# Mutating a minibinder against a NUDIX domain protein

The target is a NUDIX domain-containing protein from Rhodobacterales.

Target sequence: MSGFDGDVPERFTGAKVALLNGGRLISIQRDDRADIPWPAAWDLPGGGREGNETPEQCALRETQEELGLNIPEEALIWRRAFVSTTDPEAAGWFFVARISPDHVGRIRLGNEGQRWRQMEIAQFLRLSDAVPYLQQRLRVYLDDADDQDGRD

Starting binder: MKLKFKVKWVSPQFERLSEEDKEAVIRELNKNKEELESKGKVYVNLMRQGNYIPLFILAGRAQYKLKVPVKPQ

Predicted complex (target, then binder):
């Protein structure tokens, strides 16, 4: 077993964001192409870093590109860097944002992905065809929120 | 064929494994029980990749990779 038990690298390769509307989240189904990772899997908004953007700017830019939503940085309620899934010497950021039913009503799917759905958070965590590292990171957020409130 | 320690979450792909592969994953997790439990809450992400199943494990703030060998099909 090999492991990393230290500070996550400062350099990052990308960012993902869970957009939460109460007990539901917004998921995007990836294109069904054999030449990409996780074909047809249920994904979360996000993607690779461009230029010198911050992790927050990366997550929000990808949200605008993929769903047509302009979410302010203040909507980001939780953030954590993980070791990147593609580069062990870099970070991948995971954010959680609160959105409203009005935001959901304004979603316009961009050029990437097949479709989008609003689904229960528990349903996303049970899907066998969702991107598994995103399910793992979302589970961490949910437990972290419970521990801060002392609900254990 | 049971985990010997609490794993807070295992990715749903675990349920799609054959019973033999499930047993192999559980055995390797149990083999690492002491180290993983010492770090905090344990979250396991997995998927099969040919002749092995890579486990991506979050244990507290620590992150581990563990390769579980499986028999070729």
């Amino acid at each position: 077993m090999s492991g990393f038990d230290g500070d996550v690298p400062e350099r990052f390769t990308g960012a993902k964001v869970a957009l939460l509307n109460g007990g539901r989240l917004i998921s995007i189904q990836r294109d069904d192409r054999a030449d990409i990772p996780w074909p047809a899997a249920w994904d979360l908004p996000g993607g690779g870093r461009e230029g010198n953007e911050t992790p927050e700017q990366c997550a929000l830019r990808e949200t605008q590109e993929e769903l047509g939503l302009n979410i302010p940085e203040e909507a980001l309620i939780w953030r954590r860097a993980f070791v990147s899934t593609t580069d062990p010497e870099a970070a991948g950021w995971f954010f959680v944002a609160r959105i409203s039913p009005d935001h959901v009503g304004r979603i316009r799917l961009g050029n990437e992905g097949q479709r989008w759905r609003q689904m229960e958070i528990a349903q996303f965590l049970r899907l066998s065809d969702a991107v598994p590292y995103l399910q793992q990171r979302l589970r961490v957020y949910l437990d972290d929120a419970d521990d801060q409130d002392g609900r254990d | 064929m049971k985990l010997k320690f609490k794993v807070k979450w295992v990715s749903p792909q675990f349920e799609r494994l054959s019973e033999e592969d499930k047993e192999a994953v559980i055995r390797e997790l149990n083999k690492n029980k002491e180290e993983l439990e010492s770090k905090g809450k344990v979250y396991v992400n997995l998927m099969r990749q040919g002749n092995y199943i890579p486990l991506f494990i979050l244990a507290g703030r620590a992150q581990y990779k563990l390769k579980v060998p499986v028999k070729p099909q």

All structures and mutation effects here are computed predictions, not measurements.

1. Does L36->H/V44->L/L58->F/G60->K rate as positive, negative or null for affinity? Strongly negative, by prediction, so the starting design remains the incumbent, the best so far. Binder L36 rests against target M1, V44 grazes target Q136, L58 meets target F82 and Q136, and the G60 backbone hydrogen-bonds to target R80. The mutant cannot be placed reliably; crowding at 58 or lysine repelling that arginine could contribute.

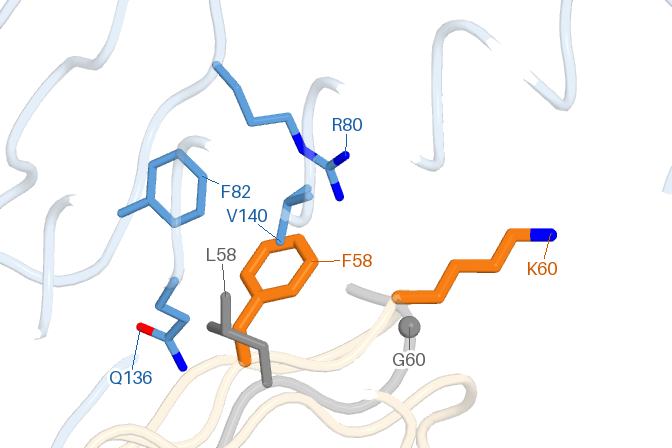
L58->F/G60->K near target R80, F82 and Q136, with old side chains gray, new ones orange and target residues blue. Only one of the repeated predictions is pictured each time, with dashes for its possible hydrogen bonds; only those that persist from model to model count as bonds in the text.

2. Is S11->A/A62->S any cause for worry? No, predicted binding improves, and this mutant becomes the incumbent. Binder loop position 11 makes no lasting contact either way, while 62, in strand 3, leaves target D5. As the pose shifts, binder Q13 and N45 gain hydrogen bonds to the target's L127 backbone and Q135, respectively, perhaps outweighing packing lost by binder W9 and P12.

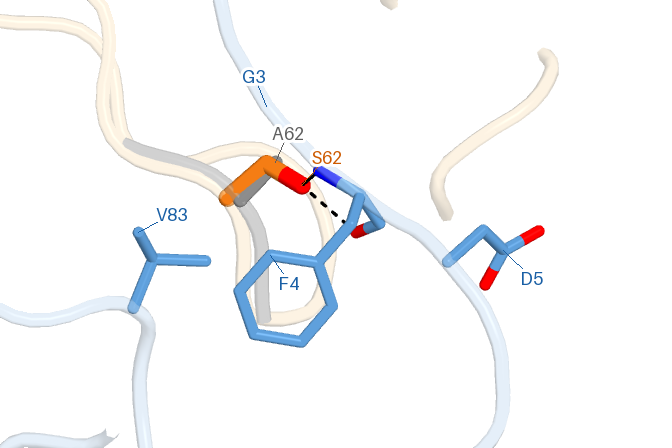
A62->S near target G3, F4, D5 and V83, with the old binder overlaid on the new pose.

3. How should K39->R/R61->Y rank against the incumbent? Below it in predicted binding. Binder position 39 loses a marginal contact with target D5. In the binder's loop, tyrosine 61 keeps the backbone pairing with target V83 but gives up target V8, R80 and a hydrogen bond to A81. Those contacts may be worth the repulsion between neighboring arginines.

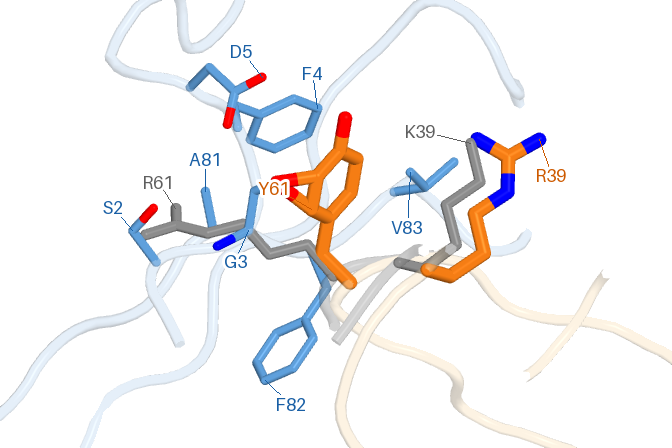
K39->R/R61->Y near target D5, A81, F82 and V83.

4. What is Q13->N/N45->Y likely to do to binding? It is expected to diminish it sharply. Binder Q13 hydrogen-bonds to the target's L127 backbone, and N45, in strand 1, to target P132 and Q135. No dependable pose emerges, but asparagine may fall short at 13, or tyrosine may be too large at 45.

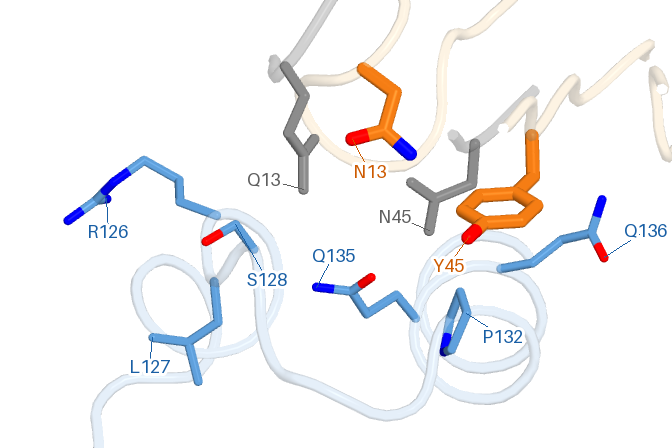
Q13->N/N45->Y near target L127, S128, P132 and Q135.

5. Is K39->Y/K41->R/Y43->N/F56->Y likely to be harmful? Yes, predicted binding falls steeply. Binder K39 brushes target D5, K41 forms a salt bridge with target D147, Y43 lies along target Q136, R139, V140 and D143, and F56 meets target W38 and P132. The mutant's placement is uncertain, though losing the broad ring at 43 is a plausible cost.

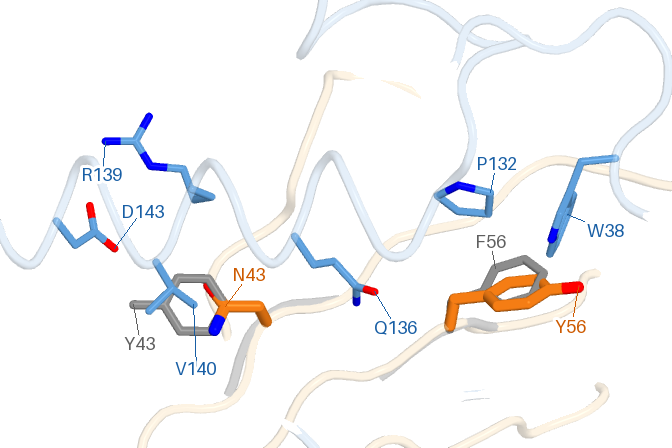
Y43->N/F56->Y overlaid on the earlier pose, near target W38, P132, R139 and D143.

6. With Y43->F/R61->E swapped in, does the binder hold on any differently? Yes, its modelled hold is much weaker. Binder F43 retains most packing but lacks the hydroxyl that bonds to target D143. Binder E61 loses arginine's packing and hydrogen bonds, although its charge should suit target R80. Either loss could matter, and new salt bridges from binder K8 and K41 to target D143 do not compensate.

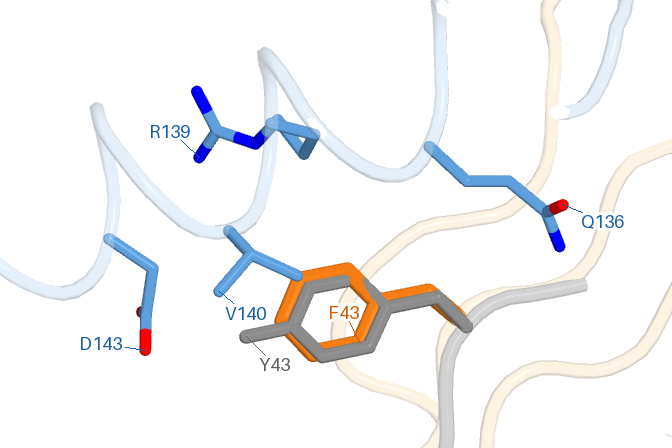
Y43->F near target Q136, R139, V140 and D143.

7. Is A11->S/R16->L positive, negative or null for affinity? Negative, by prediction. Binder position 11 still has no stable partner, and 16, in helix 1, only skims target S128 before and after. The pose shifts and the hydrogen bonds gained in mutant 2 disappear, suggesting an indirect effect.

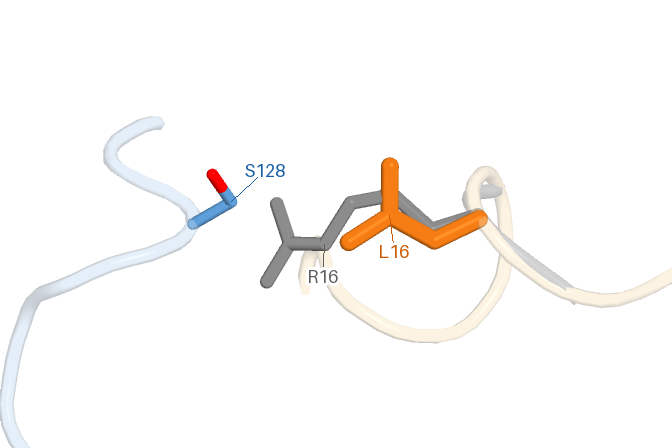
R16->L near target S128, with the old binder overlaid on the new pose.

8. Should we worry about N45->G/Q63->H? No, computed binding is about the same, and the incumbent stays. Glycine removes binder N45's hydrogen bonds, while H63, in strand 3, settles against target F82 and V83 and bonds to the latter's backbone. Loss and gain may cancel in the shifted pose.

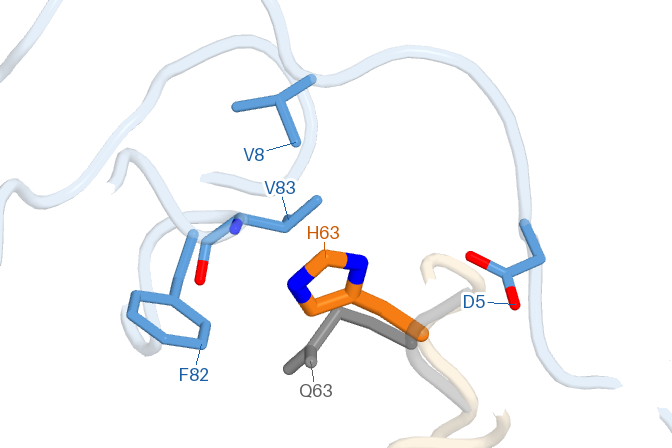
Q63->H near target F82 and V83, with the old binder overlaid on the new pose.

9. Where does S62->K/Y64->A rank against the incumbent? Lower in predicted binding. Binder position 62 stays at the fringe of target V83, while alanine at 64 loses the contact with target M1. Removing an aromatic surface from that methionine may explain the decline.

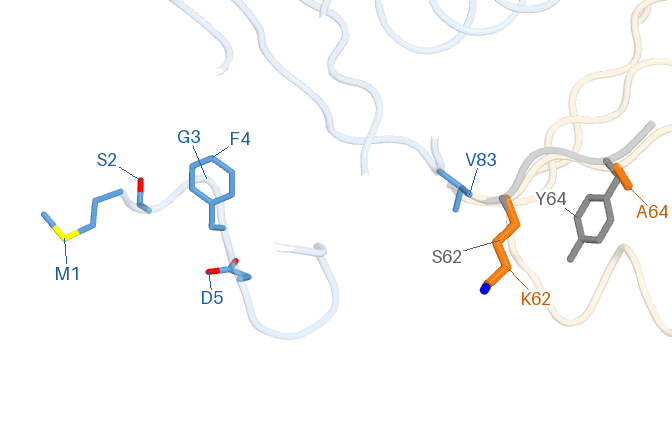
S62->K/Y64->A near target M1 through D5 and V83.

10. What should P12->M/Q13->I/R16->W/L58->M do to binding? Weaken it greatly, the prediction says. Binder P12, Q13 and R16 face target R126 through S128, and L58 touches target F82 and Q136. No trustworthy pose results, but large hydrophobic groups on helix 1 may suit its partly polar partners poorly.

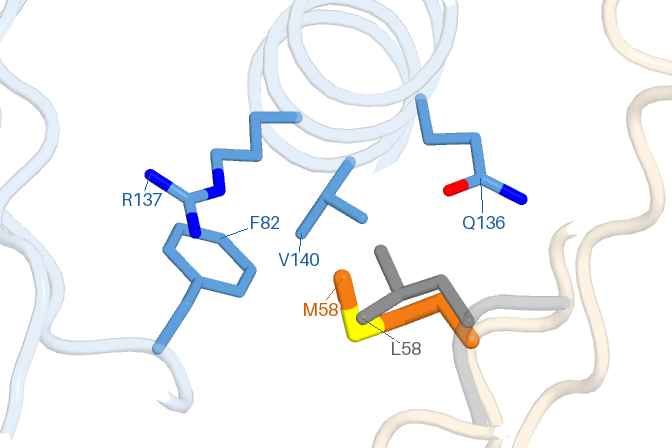
L58->M near target F82, Q136 and V140.

11. Would W9->D/G60->Y harm binding? Yes, a large loss is predicted. Binder W9 leans on target R139, and G60 lightly touches target F82. Both sit in loops, where losing tryptophan's surface or glycine's flexibility could hurt, but without a reliable pose the cause stays open.

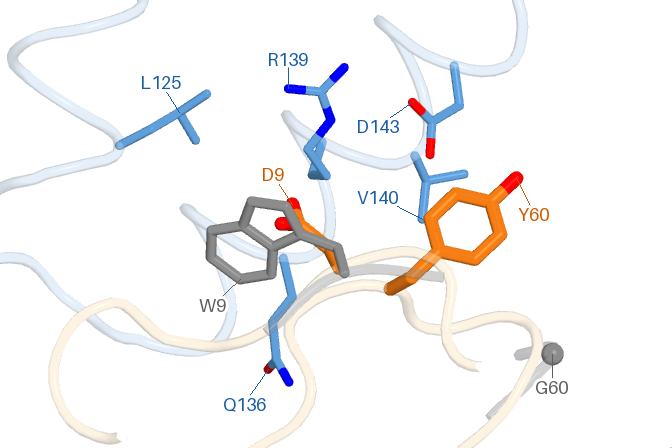
W9->D/G60->Y overlaid on the earlier pose, near target Q136, R139 and D143.

12. Does swapping in P12->K/N45->H/M47->V/F56->I change the binder's grip? Yes, its predicted grip is far weaker, with no clear pose. Binder P12 contacts target R126, which might repel lysine. Binder N45, M47 and F56 gather around target P132, the latter two also covering target W38; smaller, branched residues at 47 and 56 may fit those rings poorly.

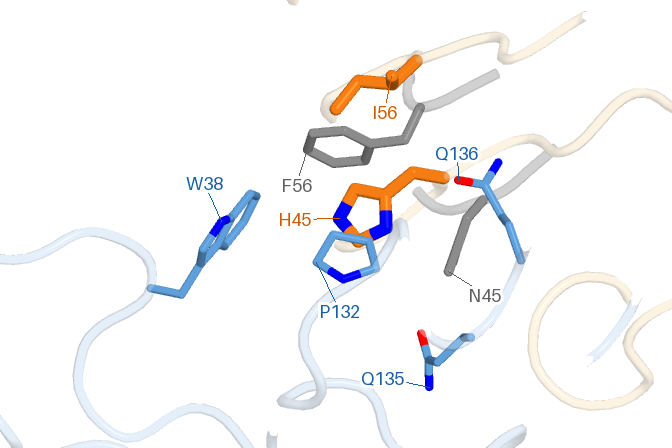
N45->H/F56->I overlaid on the earlier pose, near target W38, P132 and Q135.

13. Would you rate R27->K/F56->A/L58->Q/Q63->S positive, negative or null? Strongly negative for predicted affinity, leaving the pose unresolved. In the incumbent, binder R27 has no persistent contact, Q63 has only glancing ones, and L58 meets target F82 and Q136. Alanine at 56 removes the ring covering target W38 and P132, a possible cause that this mutant does not isolate.

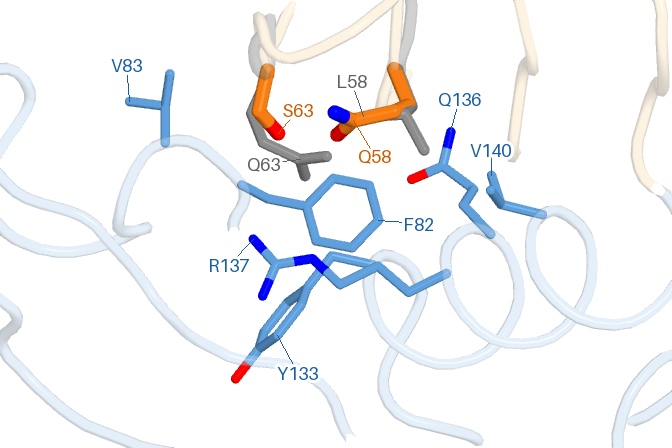
L58->Q/Q63->S overlaid on the earlier pose, near target F82, V83 and Q136.

14. Is Q13->A/Q63->L a reason for concern? Yes, binding is predicted to worsen greatly, and no convincing pose forms. Alanine cannot reproduce binder Q13's side-chain bond to target L127, while leucine replaces a polar group near target Q136 and R137. Either could be responsible.

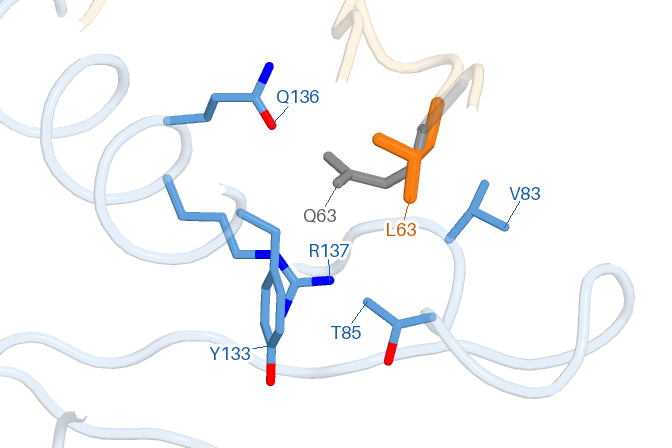
Q63->L near target V83, Y133, Q136 and R137.

15. How does Y43->H/I57->Q/L58->K/Q63->V rank against the incumbent? Far below it in predicted binding. Binder I57 and Q63 barely reach the target. The pose is uncertain, but histidine may not replace binder Y43's bond to target D143, and lysine puts a charge beside target F82.

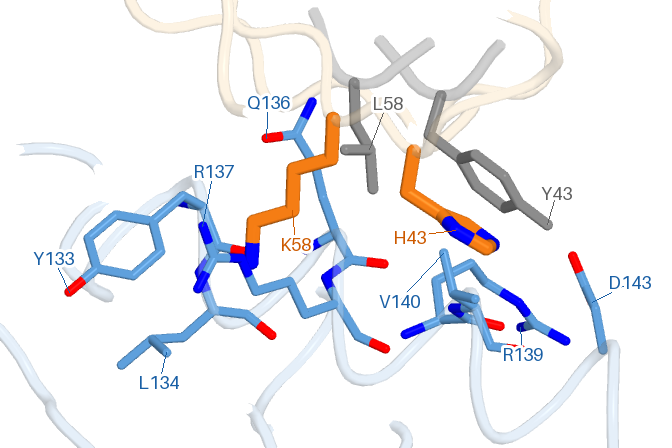
Y43->H/L58->K overlaid on the earlier pose, near target Q136, V140 and D143.

16. What is E35->K/L58->Q/Q63->S/K65->I likely to do to binding? It is predicted to enhance it, and this mutant becomes the incumbent. As the pose shifts, binder K35, in helix 2, forms a salt bridge with target D5, and Q58 lies against target F82 and V140. Binder S63 and I65 pair their backbones with target F4 and S2, and the isoleucine also covers target V83 and T85. A small residue and a strand-favoring one may seat strand 3 more closely. Mutant 13 shares the mutations at 58 and 63, which strengthens suspicion of F56->A there.

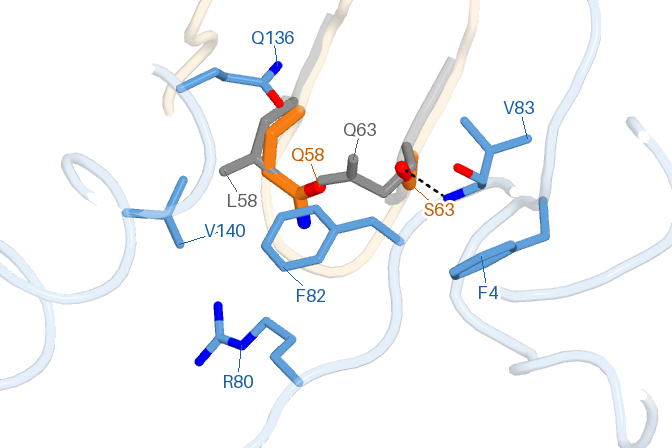
L58->Q/Q63->S near target F4, F82, V83 and V140, with the old binder overlaid on the new pose.

Mutant 16 is the best design overall, far ahead of the start in predicted binding. It carries S11->A/E35->K/L58->Q/A62->S/Q63->S/K65->I.

Final binder: MKLKFKVKWVAPQFERLSEEDKEAVIRELNKNKEKLESKGKVYVNLMRQGNYIPLFIQAGRSSYILKVPVKPQ

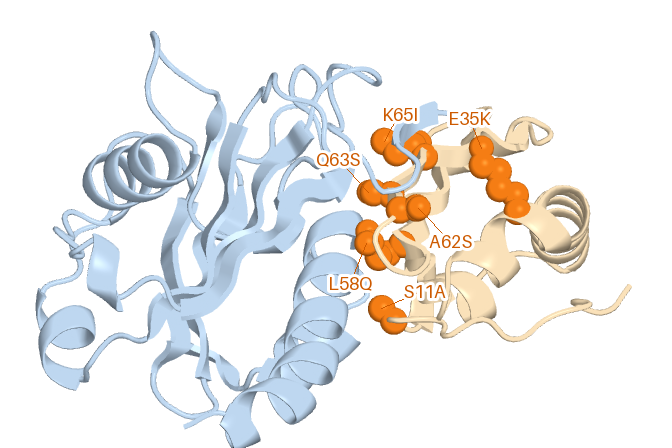
The final complex, with the target pale blue, the binder pale orange and side chains that differ from the start as orange spheres.

The predictions favor a binder whose third strand pairs with target S2 and F4, with small serine at 63, aromatic Y64 and hydrophobic I65, plus a positive residue at 35 facing target D5. They also favor keeping binder Y43 along target R139, V140 and D143, and M47 and F56 over target W38 and P132. Binder position 13 appears to suit hydrogen-bonding glutamine, 61 arginine, and 58 uncharged leucine or glutamine.

They disfavor stripping the binder's interface rings, replacing G60 with bulky residues, or making helix 1's contact face hydrophobic. Every mutant combines mutations, so each preference remains an inference.